Student: This site on the CRISPR-associated endoribonuclease Cas2 sets a strongly basic helix beside exposed hydrophobic side chains and a few acidic ones. How does an antibody Fv suit all that chemistry at once?

The target is: MRMILMFDMPTDTAEERKAYRKFRKFLLSEGFIMHQFSVYSKLLLNNSANTAMIARLKENNPKKGNITLLTVTEKQFARMIYLNGERDTSIANSDSRLVFLGEAFPDET

The starting design is: VH: QVQLVQSGAEVKKPGSSVKVSCKASGGSFIKYASHWVRQAPGQGLEWMGGIAPMFEMIDYNQRFKGRVTITADESTSTAYMELSSLRSEDTAVYYCARSPLFPPDVDGFQYWGQGTLVTVSS VL: DIVMTQTPLSLSVTPGQPASISCRSSQSLLGLFGINKLHWYLQKPGQSPQLLIYFASNRFSGVPDRFSGSGSGTDFTLKISRVEAEDVGVYYCMQLILLRATFGQGTKLEIK

Predicted starting complex, target first:
Amino acid sequence: MRMILMFDMPTDTAEERKAYRKFRKFLLSEGFIMHQFSVYSKLLLNNSANTAMIARLKENNPKKGNITLLTVTEKQFARMIYLNGERDTSIANSDSRLVFLGEAFPDET
Amino acid sequence: QVQLVQSGAEVKKPGSSVKVSCKASGGSFIKYASHWVRQAPGQGLEWMGGIAPMFEMIDYNQRFKGRVTITADESTSTAYMELSSLRSEDTAVYYCARSPLFPPDVDGFQYWGQGTLVTVSS
Amino acid sequence: DIVMTQTPLSLSVTPGQPASISCRSSQSLLGLFGINKLHWYLQKPGQSPQLLIYFASNRFSGVPDRFSGSGSGTDFTLKISRVEAEDVGVYYCMQLILLRATFGQGTKLEIK
Repeated sequence: MRMILMFDMPTDTAEERKAYRKFRKFLLSEGFIMHQFSVYSKLLLNNSANTAMIARLKENNPKKGNITLLTVTEKQFARMIYLNGERDTSIANSDSRLVFLGEAFPDET
Repeated sequence: QVQLVQSGAEVKKPGSSVKVSCKASGGSFIKYASHWVRQAPGQGLEWMGGIAPMFEMIDYNQRFKGRVTITADESTSTAYMELSSLRSEDTAVYYCARSPLFPPDVDGFQYWGQGTLVTVSS
Repeated sequence: DIVMTQTPLSLSVTPGQPASISCRSSQSLLGLFGINKLHWYLQKPGQSPQLLIYFASNRFSGVPDRFSGSGSGTDFTLKISRVEAEDVGVYYCMQLILLRATFGQGTKLEIK
């Protein structure tokens, strides 16, 4: 199973930015992988893990903005249709895609 | 609408440091990542690093790691790049650029500064 | 790091004729949702670079429709259907994944 989290929250005030950063830190500590600045994912073992993760997300909800969760099976994810990113291979069925995105985690100063 | 204005040209000696500023006007500073790109005379574009203050994220080109420090000041809408231990090979035009963080309808470096010439000579 | 390779490095084109520039990446640039993280820039003589194409095939605002981008994964192409005098400059492909970017070597376009 794979949970996709889309995180759209107002960032116009310092308080809003602090809340955003706190929730982002929580996602990373729970093992979510950042794919885009607003898009995260996590592989989940089973439906029990999905239910537990949803409960933790609700408990840590910043109460502002839009946080959208979509949990799909790997088979459902493999059926993803790309309208403008043409591929003639089984890209959506490959777990190796996430490994490449994980390697793009920049955090050096 | 959005404009990036960089600090003026600099002449430096080998072994010194340079700090280039990039002030943004118009639009929201926090909703973009700031990037630094250099171009040596007659050469191509080379990405040096980027900063996304919203996420407290910084990334550097490995070639410059240890010599480049990128910072941002949200209160003045200004990004900075400092290059230390200058060599003659660091003579280049240094550009700042911005890419959007939210939402990803358009991506890439949409806005560029005018460039800052840094000359390193004895 | 991802290596970006452009061919040709130089192009001389008669006005009104087509031009084609290739860009190849050492790794696939397809993101999670099948979006190619590849962008094209034009740097006109004496100017800063400007964005032409984002996500491999989308023209940026104000870019003429004679410019088109195509390709996926590791192989990408920028085409100019009818080259005009104002198209002179150096064209760069760039990958951008989160904060990290890599440029190709550039392709210099000249008019005969």

Tutor: It begins by gathering hydrophobic side chains around target F37 and offering acids to target R17 and R21. All structures and binding changes here are computed predictions, not measurements. Numbering is sequential along each chain; binder residues are labelled heavy or light, and the rest belong to the target. Each variant is compared with the baseline, the best design so far.

Student: What does light I97→W/L98→F do in CDR-L3?

Tutor: It ranks about the same, so the baseline stays. Light L98 rests against M34, Q36 and F37, while light I97 has no steady partner. The aromatic replacements cannot be placed reliably, so their contacts are unknown.

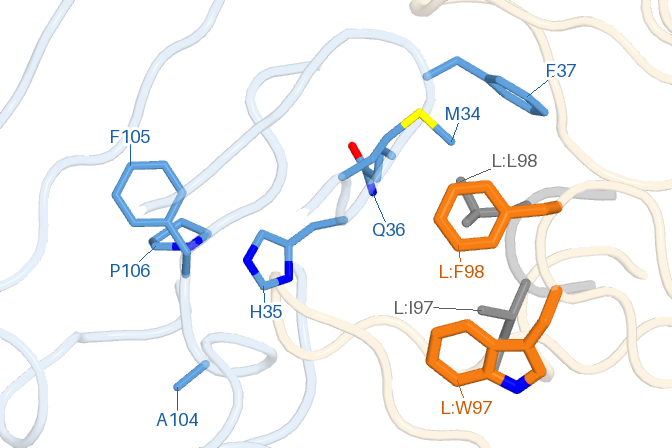
Light I97→W/L98→F near target M34, H35, Q36 and F37, with old side chains gray, new ones orange and target residues blue. These views use one predicted model apiece and draw its polar contacts as dashes; the text goes by what most predictions agree on, which may be fewer bonds.

Student: And heavy A52→M/D59→I in CDR-H2?

Tutor: That is a predicted loss. Heavy A52 only grazes F37, and heavy D59 makes no lasting contact. Methionine may crowd a tight space, but the variant's structure is uncertain, and either substitution could be responsible.

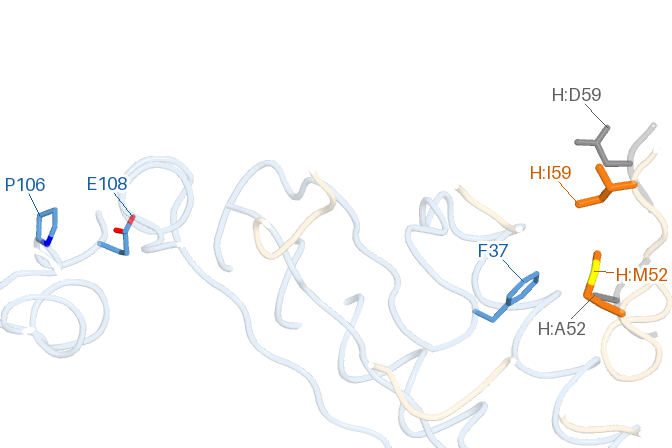
Heavy A52→M/D59→I beside target F37, P106 and E108.

Student: What about heavy M54→V, in the same loop?

Tutor: Predicted affinity is essentially unchanged. Methionine lies against T11, R17 and Y20, and its backbone hydrogen-bonds to R21. The shorter valine keeps only T11. The binder shifts, however, and new contacts, including a bond from the heavy F55 backbone to R24, may compensate.

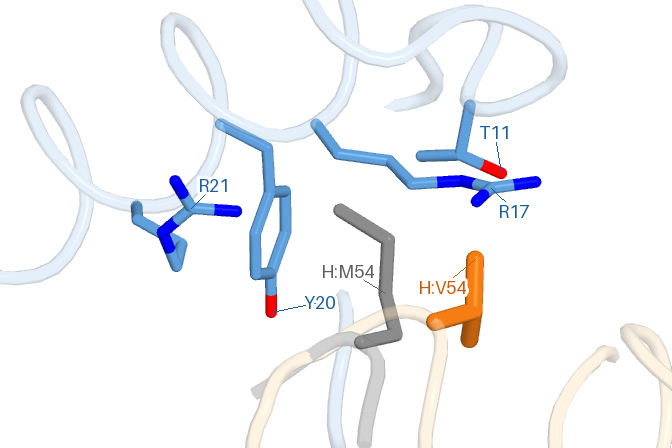
Heavy M54→V among target T11, R17, Y20 and R21.

Student: How does heavy I30→L/M54→L fare?

Tutor: It comes out level in the prediction. In the baseline, heavy I30 of CDR-H1 leans on R17, as does heavy M54. Both substitutions preserve hydrophobic character, which may explain the tolerance, though there is no dependable structure to check.

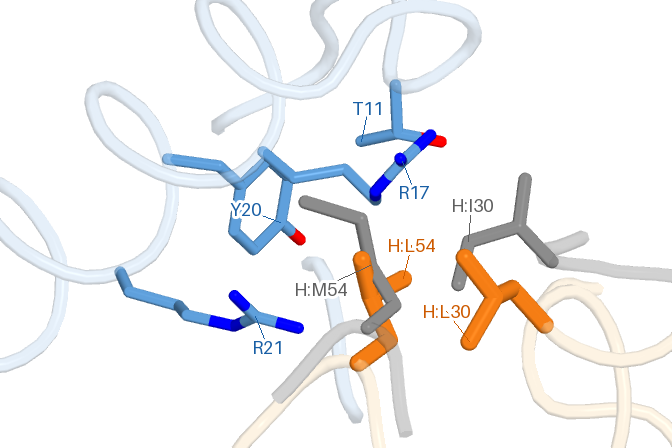
Heavy I30→L/M54→L with target T11, R17, Y20 and R21.

Student: And heavy M54→F/F55→L?

Tutor: The ranking hardly moves. Heavy F54 touches R17, Y20 and R21 but gives up T11. Heavy F55 lies against Y20, R24 and F37; leucine keeps the latter two and adds a backbone hydrogen bond to R24. As the binder shifts, heavy E56 gains a salt bridge to K25 while heavy E74 loses its bridge to R17, so the changes may cancel.

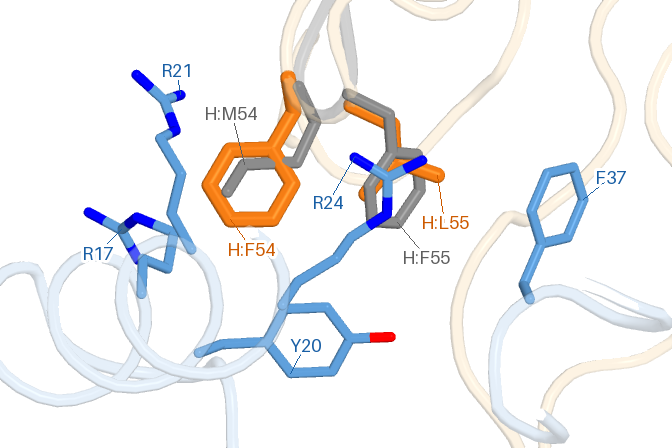
Heavy M54→F/F55→L near target R17, Y20, R21, R24 and F37, with the old binder laid onto the new pose.

Student: What happens with heavy P104→N in CDR-H3?

Tutor: It ranks worse. The proline has no steady target contact, and the asparagine's placement is unclear, so contacts don't explain this. Proline restricts the backbone and may help hold the loop's shape.

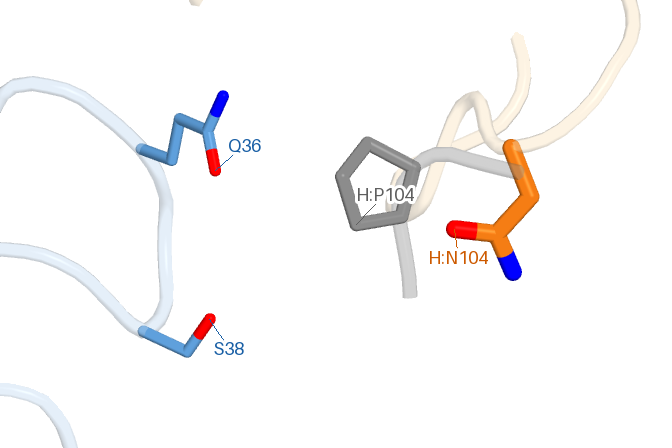
Heavy P104→N near target Q36 and S38.

Student: What about heavy M54→L/F55→A?

Tutor: It comes out ahead in the prediction and becomes the baseline. Heavy L54 retains methionine's contacts. Heavy A55 gives up Y20, still meets R24 and F37, and hydrogen-bonds to R24 through its backbone. The binder resettles, bringing heavy A52 and heavy F102 against F37 and pairing heavy E56 with K25. Less bulk plausibly lets the loop seat better. The earlier variant containing heavy L54 ranks level, which hints at the alanine, but neither substitution appears alone.

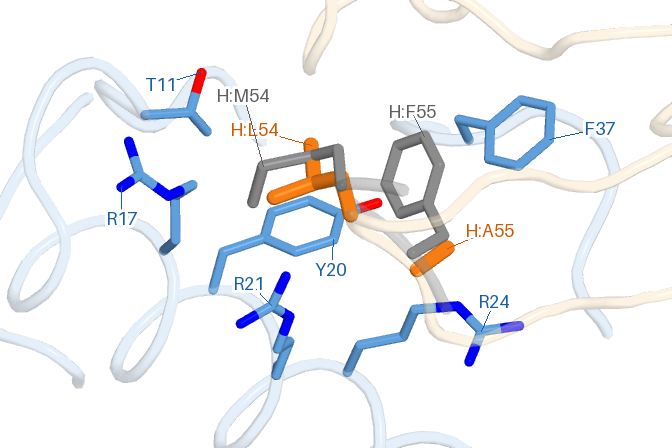
Heavy M54→L/F55→A among target T11, R17, Y20, R21, R24 and F37.

Student: How about heavy K31→R/light N36→Q, in CDR-H1 and CDR-L1?

Tutor: A predicted gain, and both are carried forward. The lysine forms a salt bridge with D12; arginine instead pairs with D8 and hydrogen-bonds to T11 and the M9 backbone. Its broad guanidinium group can donate several hydrogen bonds at once, which seems to suit this polar corner. Light N36 skims G85, whereas light Q36 has no regular partner. Elsewhere, light K37 gains a bond to the H35 backbone. The contacts suggest a role for arginine without isolating it.

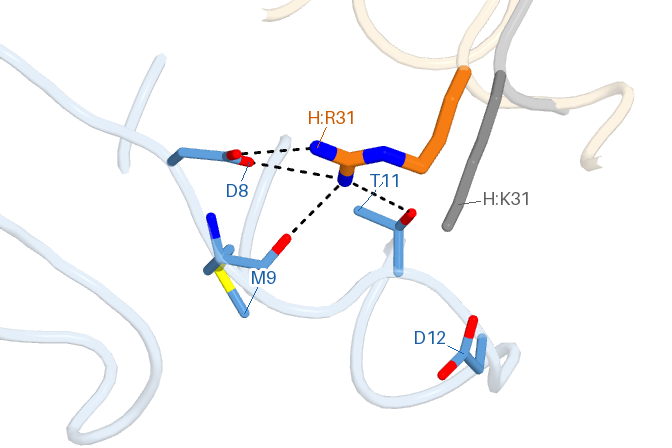
Heavy K31→R beside target D8, M9, T11 and D12.

Student: What does heavy I30→S do?

Tutor: It ranks about even, so isoleucine stays. Serine exchanges packing on R17 for hydrogen bonds to the side chain and backbone of T11. Meanwhile heavy R31 loses its own bond to T11, and light K37 its bond to H35. The new bonds appear to replace existing interactions with no net benefit.

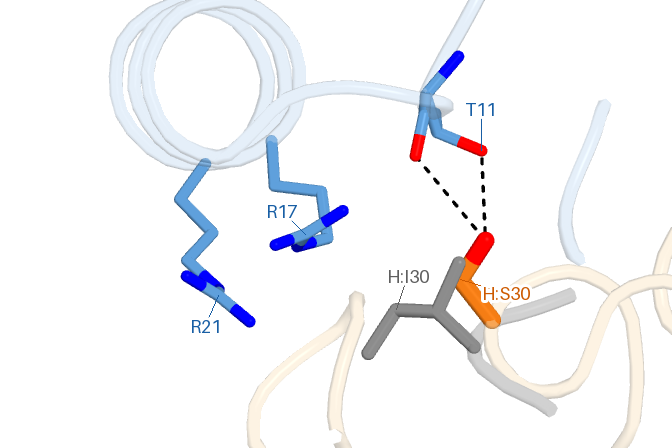
Heavy I30→S near target T11, R17 and R21.

Student: And heavy I30→E/E56→Y?

Tutor: Predicted affinity is lower. Heavy E30 still meets R17 and hydrogen-bonds to T11, but brings its negative charge close to D12. Heavy Y56 stays against R21 and reaches E108, yet cannot keep glutamate's salt bridge with K25. Heavy E74 also loses its bridge to R17. Repulsion and lost charge pairing could both contribute.

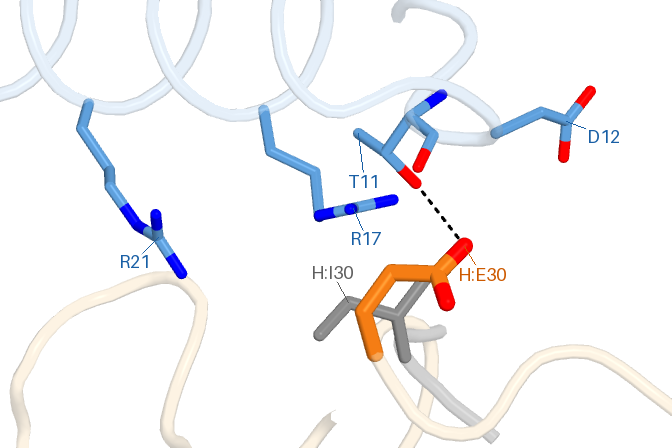
Heavy I30→E with target T11, D12, R17 and R21.

Student: What comes of heavy R31→W/light G34→Q?

Tutor: A large predicted loss. Tryptophan cannot reproduce arginine's charged network around D8, M9 and T11. Light G34, in CDR-L1, just brushes Y82, and a side chain there might crowd or strain the loop. Both explanations are tentative, since the variant has no trustworthy modelled arrangement.

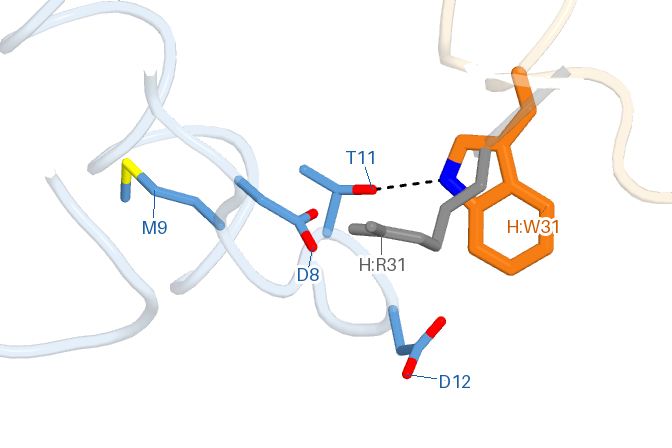
Heavy R31→W beside target D8, M9, T11 and D12.

Student: How does heavy L101→D/light L30→Y compare?

Tutor: It comes out far behind in the prediction. Heavy L101, in CDR-H3, sits against F37; aspartate does too, but a carboxylate is probably costly to shield from water beside that ring. In CDR-L1, light L30 has a glancing contact with Y82, while tyrosine finds nothing steady. The binder also shifts, losing the heavy R31 bond to M9 and the heavy E56 bridge to K25. The substitutions' shares cannot be separated.

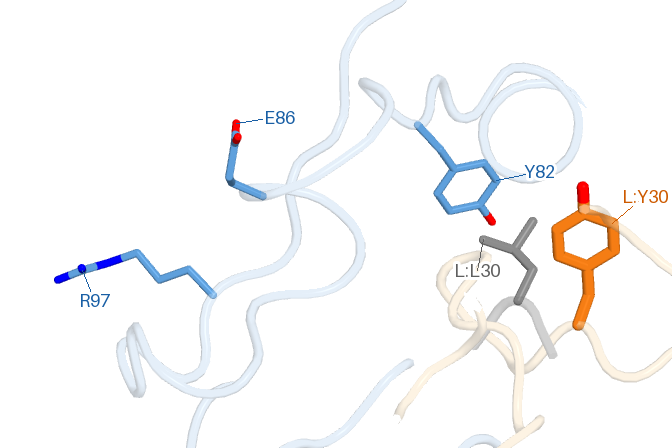
Light L30→Y near target Y82, E86 and R97.

Student: What about light I97→N?

Tutor: It ranks better and joins the baseline. Isoleucine has no steady contact and asparagine only brushes H35, so direct contacts explain little. The benefit may be indirect: the binder shifts, heavy F102 meets S38, and heavy P104 settles against V39 while its backbone hydrogen-bonds to Q36.

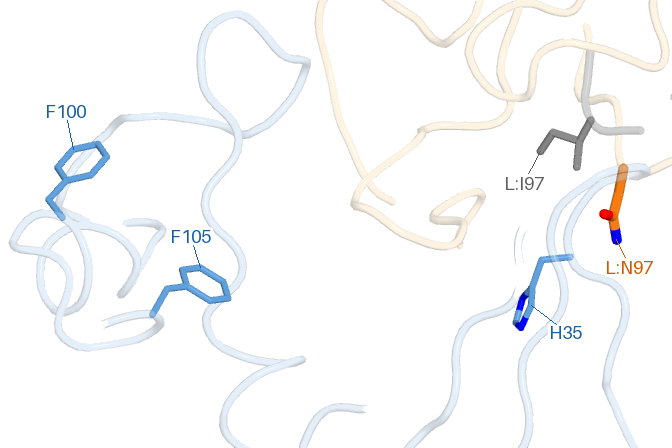
Light I97→N with target H35, F100 and F105.

Student: And heavy I30→N/A52→M?

Tutor: Predicted affinity is much lower. The positions keep their partners, R17 and F37 respectively, but heavy A55 loses its hold on F37 and its backbone bond to R24, and heavy R31 loses its bond to T11. Methionine's bulk may disturb its neighbours. Both variants containing it rank worse, although each carries another substitution.

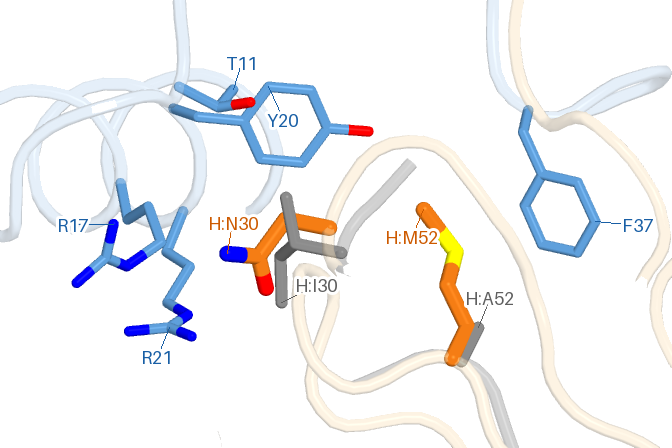
Heavy I30→N/A52→M among target T11, R17, Y20, R21 and F37.

Student: What does light L98→N do?

Tutor: It gives a slight predicted loss. Asparagine retains leucine's contacts with M34 and F37 but drops Q36, and an amide probably suits this largely hydrophobic patch less well. A new salt bridge from heavy D105 to R87 may soften the cost.

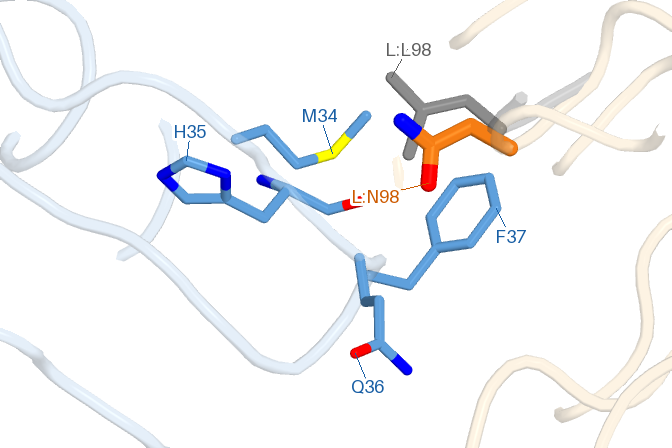
Light L98→N beside target M34, H35, Q36 and F37.

Student: Which design is best overall?

Tutor: The one carrying heavy K31→R/M54→L/F55→A and light N36→Q/I97→N. It ranks far better than the start, and its interface is modelled with confidence.

Its sequence is: VH: QVQLVQSGAEVKKPGSSVKVSCKASGGSFIRYASHWVRQAPGQGLEWMGGIAPLAEMIDYNQRFKGRVTITADESTSTAYMELSSLRSEDTAVYYCARSPLFPPDVDGFQYWGQGTLVTVSS VL: DIVMTQTPLSLSVTPGQPASISCRSSQSLLGLFGIQKLHWYLQKPGQSPQLLIYFASNRFSGVPDRFSGSGSGTDFTLKISRVEAEDVGVYYCMQLNLLRATFGQGTKLEIK

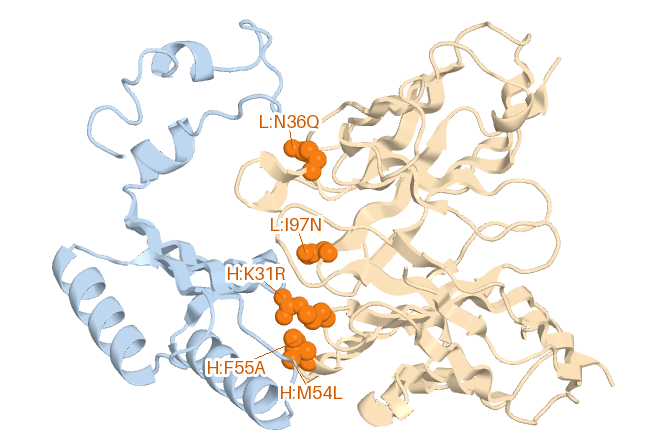
The whole final complex, with the target pale blue, the binder pale orange and side chains that differ from the start as orange spheres.

Student: So what does this target want from a binder?

Tutor: The predictions favor a hydrophobic collar around F37, formed by heavy M57, heavy L101, light L98 and light L99, with small alanines at heavy 52 and 55. Heavy L54 covers T11, R17 and Y20, while light L32 and light F33 extend the packing to F77, I4 and M80.

Around that core, they favor matched charges: heavy E56 and the framework's heavy E74 facing the basic helix, and arginine at heavy 31 reaching D8. Proline at heavy 104 and asparagine at light 97 are also preferred, perhaps for how they position the loops.

They discourage replacing that proline or light L98 with asparagine. More tentatively, because the evidence comes from paired substitutions, they argue against bulk at heavy 52, an acid beside D12 or F37, and aromatic rings in place of the charges at heavy 31 and 56.